Student: Which surface does this minibinder cover on its target, an NAD(P)H azoreductase from Actinomycetes?

Tutor: An exposed strand edge and the flanking helices. These structures and binding effects are model predictions, and experiments might disagree.

Student: The target is MGPVGCRRTVQTHPHLGPAGENLAVERLLKASGMAWTILRPTQFASNALMWAASIRGHETVCAPYAETALPTVHPADIAAVARVALTEPGHQGRTYALTGPEPVTARQQVEALASALGRQVPFAEISRRQAHAQMTAVFGAEAADAVLDVTGGDVNDELLMVRDTVSQITGTPARPFRQWASENVRAFR

The starting binder, our first parent, is PDFDGIFITGPNLILFRSKKDPDKVYPFEIDDDEDPDDLLEALIKKLKKKTGDSDFRLVLIYPDSSR

Co-folded model of the target and the binder:
Amino acid sequence: MGPVGCRRTVQTHPHLGPAGENLAVERLLKASGMAWTILRPTQFASNALMWAASIRGHETVCAPYAETALPTVHPADIAAVARVALTEPGHQGRTYALTGPEPVTARQQVEALASALGRQVPFAEISRRQAHAQMTAVFGAEAADAVLDVTGGDVNDELLMVRDTVSQITGTPARPFRQWASENVRAFR
Amino acid sequence: PDFDGIFITGPNLILFRSKKDPDKVYPFEIDDDEDPDDLLEALIKKLKKKTGDSDFRLVLIYPDSSR
């Protein structure tokens, strides 16, 4: 099945602003005299919820850059690091890059969801242009470009690198995407 | 805290915690398009009044280092 049947790649999307605007907030935090910590997580596992309606509807999941592998991070691991940074000494003035334990592609994410569901989920890669048009309708052209760049259009070594930060800070291994898929499979039924 | 819902609705999250109210964490979302100077100053003033403390721990959580 070609990309023509992929109308529901993006339904509701989080606000994904450019990194440049976040620099002003960082400067203010650093100037505030308060004990600050900055967390920079990579792609969230929960972004897969954008496919929930398509999967429940038994439609083809459509995604750009289907073979780009990023170390997707579990939201519970972000929360665990934040809790440590808020409650324990030693994190003042630190910036932590957070990742999951292994790179995963969009295709692999859908395979993990299909496995958790106990059925096949059709998947089709779409072009950047097709994804951009859909995302622009939801959160605007500038945000769509920013999301597409970090998804596969302008991926660099920093985005690709698997980091041990979660385990080093929390004392527990980072949670893989497959675990998130199992825990959240109800949203896709 | 459940970051799944926050990621869906907002690009940046700041968590505040005061020594004087250690059982509470105060989350705030900051829109990329807003003037952060006015928002952060107002949030800090509000938290100082609410907790009676001026010594906070803050965690800023980006949705992605490049987002």
């Amino acid at each position: 099945m070609g990309p023509v049947g992929c109308r529901r790649t993006v339904q509701t999307h989080p606000h994904l602003g450019p990194a440049g605007e976040n620099l002003a907030v960082e400067r203010l935090l650093k100037a505030s005299g308060m004990a600050w910590t900055i967390l920079r997580p990579t792609q969230f596992a929960s972004n897969a919820l954008m496919w929930a309606a398509s999967i429940r509807g038994h439609e083809t999941v459509c995604a750009p850059y289907a073979e780009t592998a990023l170390p997707t991070v579990h939201p519970a691991d972000i929360a665990a690091v934040a809790r440590v940074a808020l409650t324990e000494p030693g994190h003042q003035g630190r910036t932590y890059a957070l990742t999951g334990p292994e790179p995963v592609t969009a295709r692999q994410q859908v395979e993990a969801l299909a496995s958790a569901l106990g059925r096949q989920v059709p998947f089709a890669e779409i072009s950047r242009r097709q994804a951009h048009a859909q995302m622009t309708a939801v959160f605007g052209a500038e945000a769509a470009d920013a999301v597409l760049d970090v998804t596969g259009g302008d991926v660099n070594d920093e985005l690709l690198m698997v980091r041990d930060t979660v385990s080093q800070i929390t004392g527990t291994p980072a949670r893989p995407f497959r675990q998130w898929a199992s825990e959240n499979v109800r949203a896709f039924r | 805290p459940d970051f799944d819902g926050i990621f869906i609705t907002g690009p940046n999250l700041i968590l505040f915690r005061s020594k004087k109210d250690p059982d509470k964490v105060y989350p705030f979302e900051i829109d990329d398009d807003e003037d952060p100077d006015d928002l952060l100053e107002a949030l800090i003033k509000k938290l100082k009044k609410k907790t009676g403390d001026s010594d906070f721990r803050l965690v800023l959580i980006y949705p992605d280092s490049s987002r």

How do they meet?

Tutor: The binder's third strand pairs with target A35, T37 and L39 through backbone hydrogen bonds, with hydrophobic contacts on either side.

Student: Binder V59 nestles among target L39, A82, A85 and L86, and binder I61 touches L39, P41 and I78. Does V59G/I61V tend to improve or spoil predicted binding?

Tutor: It spoils it badly, leaving no reliable pose. Both changes remove hydrophobic bulk, and glycine may also loosen the strand, but their effects can't be separated.

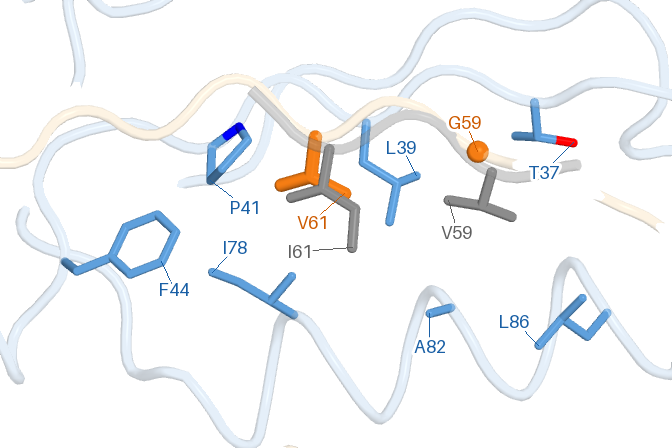
V59G/I61V near target L39, P41, I78 and L86, with old side chains gray, new ones orange and target residues blue. These views use one predicted model apiece and draw its polar contacts as dashes; the text follows the consensus of the predictions, so the two can differ.

Student: Binder P1 grazes target A79, and F3 rests against it. Is P1M/F3Y neutral?

Tutor: No, it's predicted to be detrimental, and the placement becomes uncertain. Tyrosine's hydroxyl may suit this nonpolar spot poorly, though methionine could be responsible.

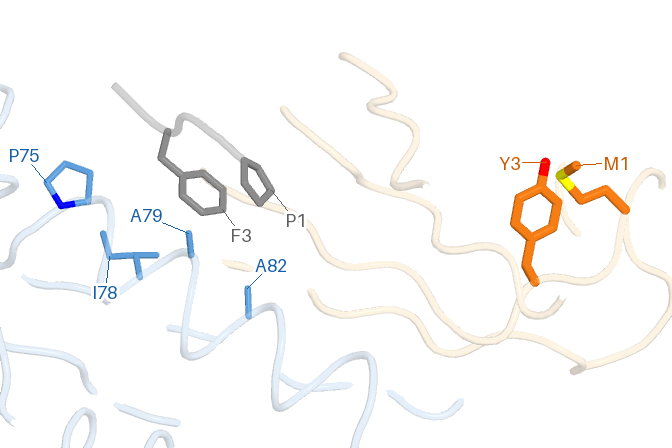
P1M/F3Y laid onto the parent's pose, near target P75, I78, A79 and A82.

Student: Binder T9 brushes target P14 and H15, and S66 brushes A19, V150 and L159. Does T9E/S66L make the binder less effective?

Tutor: No, more effective in the model, so this becomes the parent. The pose shifts, E9 skims target C6, F44 and S46, and L66 finds no steady partner. These contacts don't explain the gain.

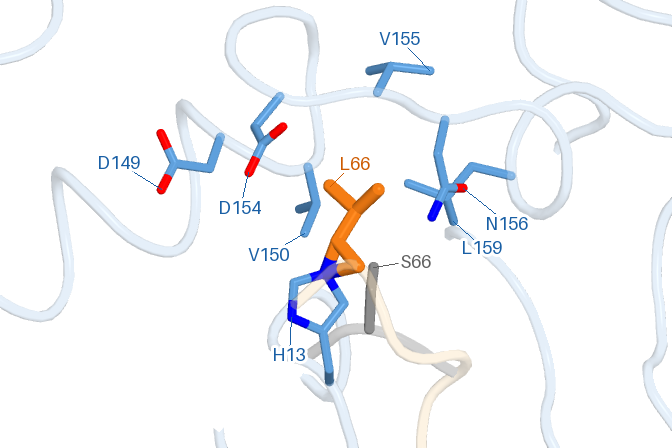
S66L near target H13, V150 and L159.

Student: Binder F3 now lies against target A79, A82, R83 and L86, while D32 has no lasting contact. Does F3L/D32I help or hurt?

Tutor: It's predicted to help, and both changes carry forward. The binder shifts, with L3 against target R83 and T87 and I32 still unengaged. Leucine may fit the helix surface better, but neither change is isolated.

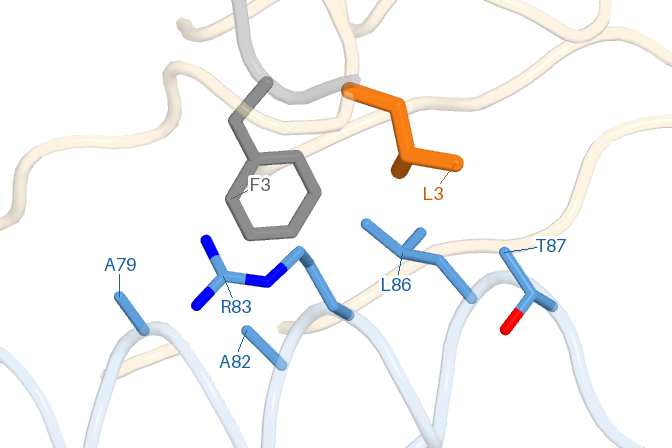
F3L near target A79, R83, L86 and T87.

Student: Binder R57 touches target A35 and L86 and hydrogen-bonds to the A85 and E88 backbone. Binder L60 meets L29 and I38. Is R57H/L60E neutral?

Tutor: No, it's computed to be highly detrimental. H57 trades those bonds for one to target T37. E60 keeps the strand pairing but loses I38 and approaches target E26, so charge repulsion probably contributes.

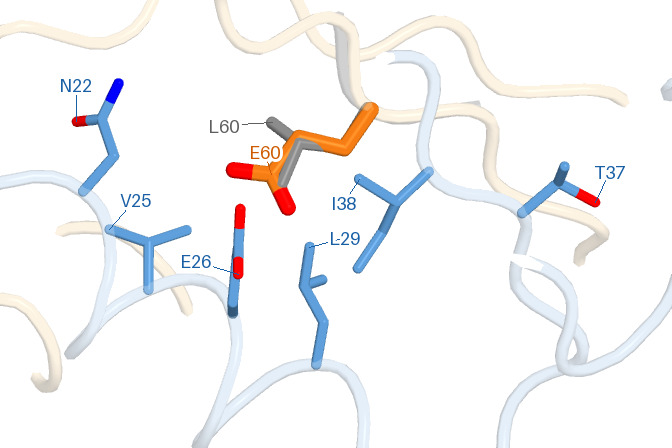
L60E near target E26, L29, T37 and I38.

Student: Binder L58 sits against target L29, M34 and W36. Does L58F weaken binding?

Tutor: Yes, in the prediction. Phenylalanine keeps those partners and the strand pairing, but the pose moves and binder P36 leaves target L28. The ring may be too bulky to seat the same way.

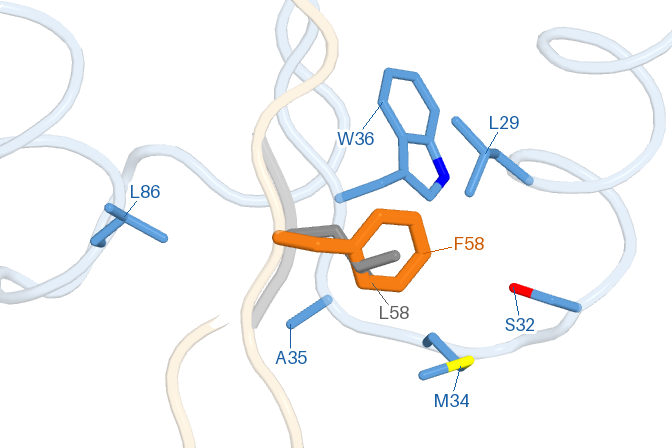
L58F near target L29, M34 and W36.

Student: Back at binder I61, against target L39, P41 and I78, does I61L improve or spoil things?

Tutor: It tends to spoil predicted binding. Leucine keeps L39 and I78 but loses P41. The two side chains are equal in size, so isoleucine's branching near the backbone probably suits this strand and pocket better.

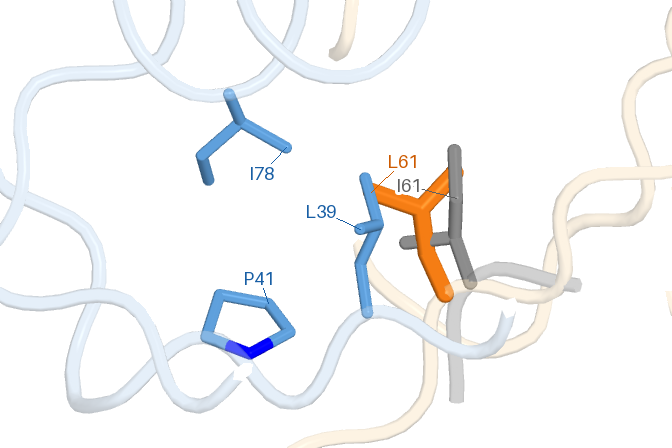
I61L near target L39, P41 and I78.

Student: Binder E9 only skims target F44. Is E9L neutral?

Tutor: No, predicted binding falls sharply. Leucine merely brushes target H15. Such light contacts don't explain the loss, though glutamate may support the loop's shape or its exposure to water.

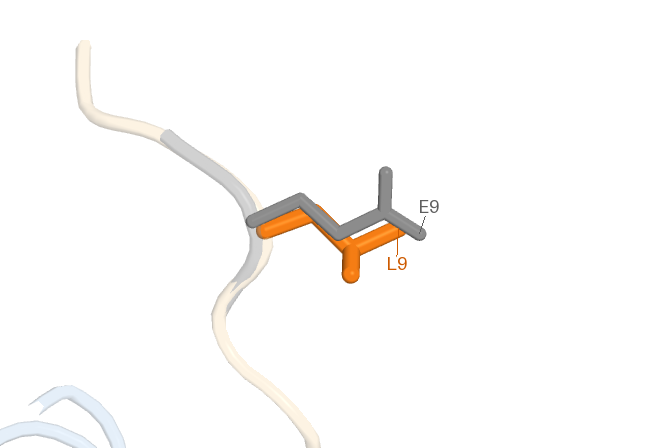
E9L, with no target residue close enough to draw.

Student: Binder I61 has those same partners, and R67 has no steady one. Does I61Q/R67Y make the binder less effective?

Tutor: Yes, far less in the model. Q61 still reaches target L39, P41 and I78, Y67 grazes A19, and binder D4 gains a salt bridge with R83. Putting a polar amide among hydrophobic residues is a plausible cost, although R67Y may share responsibility.

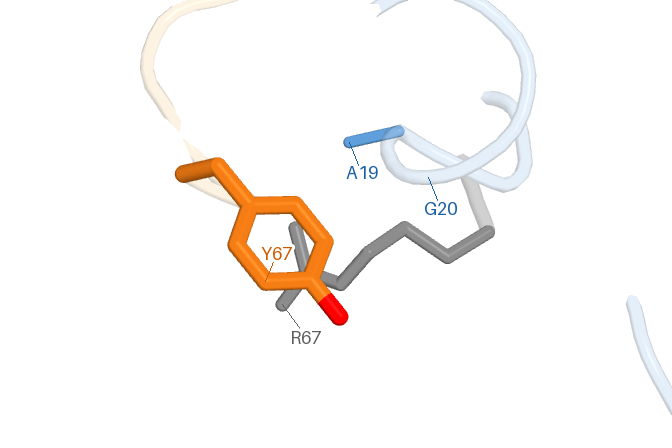
R67Y near target A19 and G20, with the parent laid onto the new pose.

Student: Binder P11 leans on target F44, and D64 on R40. Does P11S/D64A help or hurt?

Tutor: It seems to do neither in the prediction, so the parent stays. S11 grazes target L16 and F44, and A64 makes a backbone hydrogen bond with P41. Binder L66 gains V150 and L159, perhaps offsetting contacts lost elsewhere.

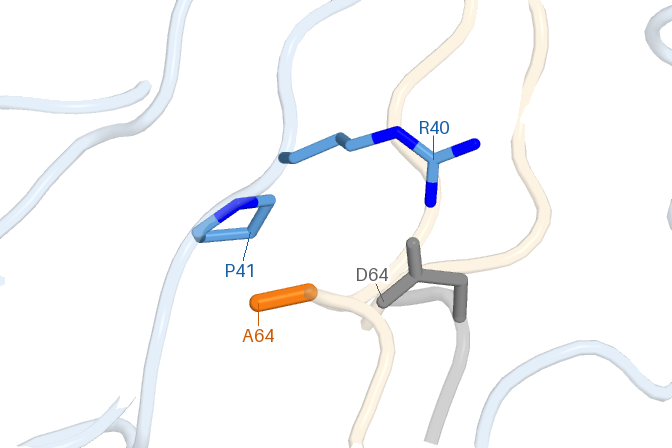
D64A near target R40 and P41, with the parent laid onto the new pose.

Student: With binder P11 on target F44, and R57 bonded to the A85 and E88 backbone, is P11N/R57K neutral?

Tutor: Yes, about neutral as modelled, and the parent is unchanged. The pose shifts and N11 loses steady contact. K57 retains target L86 and the E88 bond, suggesting that lysine can do much of arginine's job.

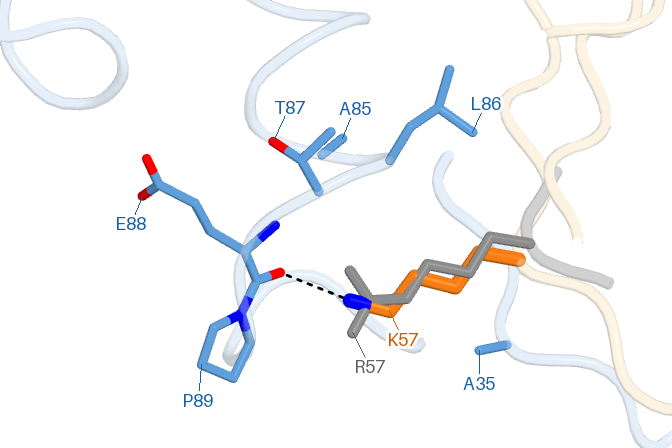
R57K near target A85, L86 and E88.

Student: Binder D37, in the helix, touches target L28. Does D37E weaken binding?

Tutor: No, it's predicted to strengthen it, giving a new parent. E37 has no steady contact, while binder L47 gains target M34 and P36 loses V25 and L28. Glutamate generally favors helices more than aspartate does, so the benefit may arise within the binder.

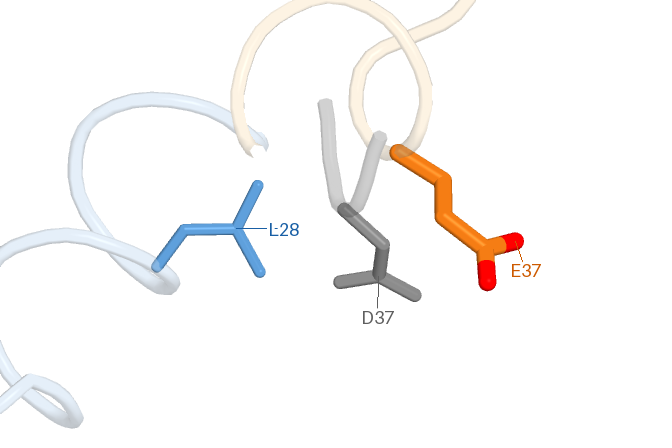
D37E near target L28.

Student: Binder D64 now hydrogen-bonds to the backbone of target L16, and S65 brushes A19. Does D64L/S65G improve or spoil binding?

Tutor: It tends to spoil it in the model. L64 meets target R40, T42 and A97 and bonds to P41's backbone, while G65 makes only glancing contacts. Since the earlier mutant tolerated alanine at 64, leucine's bulk or glycine's flexibility may matter more than losing aspartate.

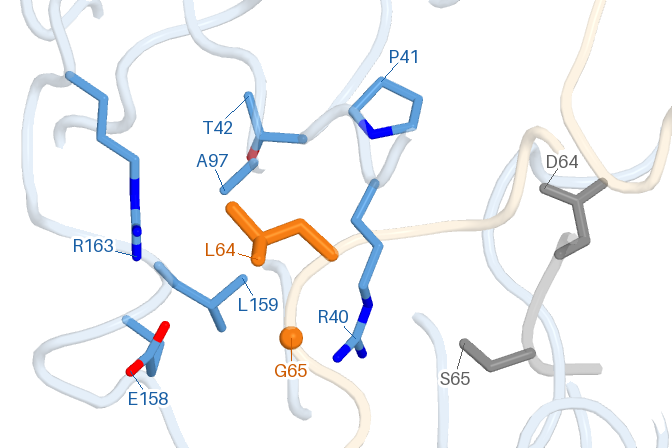
D64L/S65G near target R40, P41, T42 and A97, with the parent laid onto the new pose.

Student: Binder I8 lies against target F44, I78 and A79, while D31 has no regular partner. Is I8D/D31P neutral?

Tutor: No, it's predicted to be very detrimental. Neither new residue holds a contact, the pose shifts, and binder I6 leaves target A79 and R83. Aspartate probably suits that hydrophobic patch poorly, though proline could also distort its own loop.

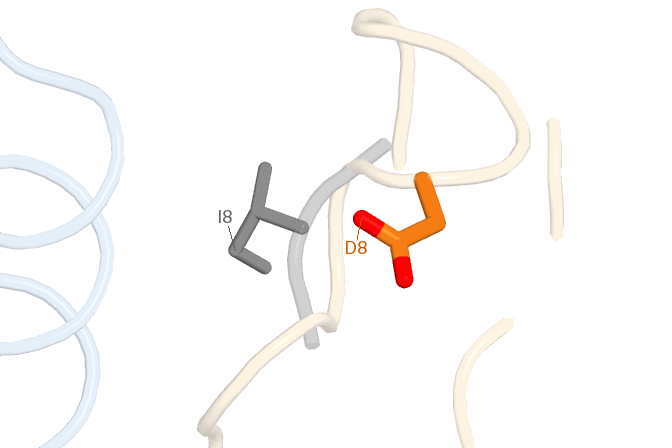
I8D, with the parent laid onto the new pose and no target residue close enough to draw.

Student: Binder E29 makes no steady contact, and L43 only grazes target L29. Does E29A/L43D make the binder less effective?

Tutor: Yes, much less by prediction. Neither replacement engages the target, and binder L47 loses M34 as the pose moves. Aspartate might destabilize the binder's helix, but direct contacts don't settle it.

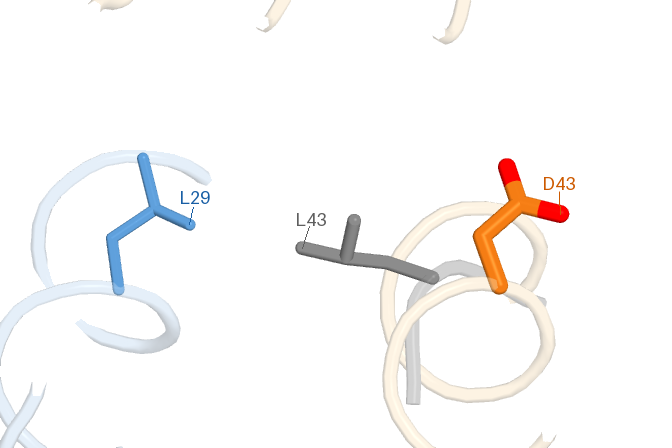
L43D near target L29.

Student: Binder F56 lightly touches target A35. Does F56W help or hurt?

Tutor: Apparently neither, in the model, so the parent stays. W56 reaches target M34 and pairs with A35's backbone, while binder I6 loses A79 and R83. The gains and losses may cancel.

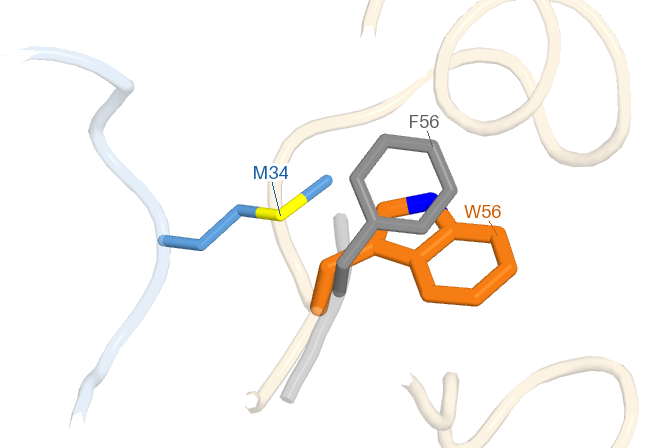
F56W near target M34.

Student: Binder E9 skims target F44, and P11 rests on H15 and F44. Is E9R/P11H neutral?

Tutor: No, the predicted loss is large. The pose shifts, R9 brushes target P14 and H15, and H11 has no steady partner. Earlier mutants tolerated replacing P11, while E9L alone did harm, so I suspect the loss of glutamate without excluding histidine.

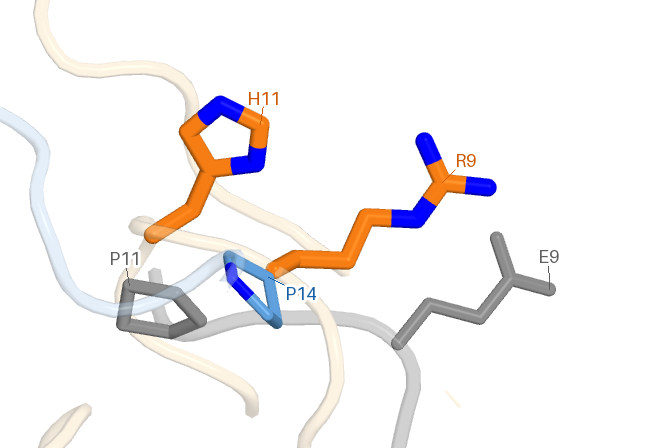
E9R/P11H near target P14, with the parent laid onto the new pose.

Student: Which design comes out best?

Tutor: The one carrying F3L/T9E/D32I/D37E/S66L. It has a confidently modelled interface and is predicted to bind far better than the start.

Its sequence is PDLDGIFIEGPNLILFRSKKDPDKVYPFEIDIDEDPEDLLEALIKKLKKKTGDSDFRLVLIYPDSLR

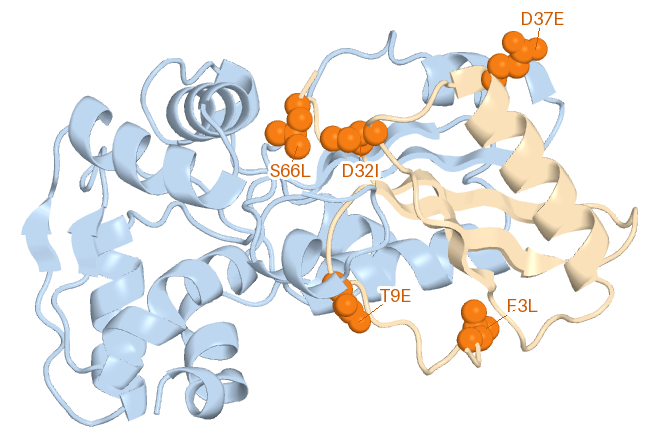
The final complex, with the target pale blue, the binder pale orange and side chains that differ from the start as orange spheres.

Student: What does this target want from a binder?

Tutor: The predictions favor a strand paired with target A35, T37 and L39, carrying aliphatic side chains: binder L58 against target M34, V59 against L39, A82, A85 and L86, L60 against L29 and I38, and I61 against L39 and P41. Arginine or lysine at binder 57 reaches the backbone of target E88, and binder L3, I6 and I8 cover the neighboring helix. Glutamate is favored at binder 9 and 37, despite little direct contact.

They disfavor phenylalanine at binder 58 and leucine at 9 or 61. On the weaker evidence of paired changes, they also argue against shrinking 59, making 61 polar, or placing acids at 8, 43 or 60.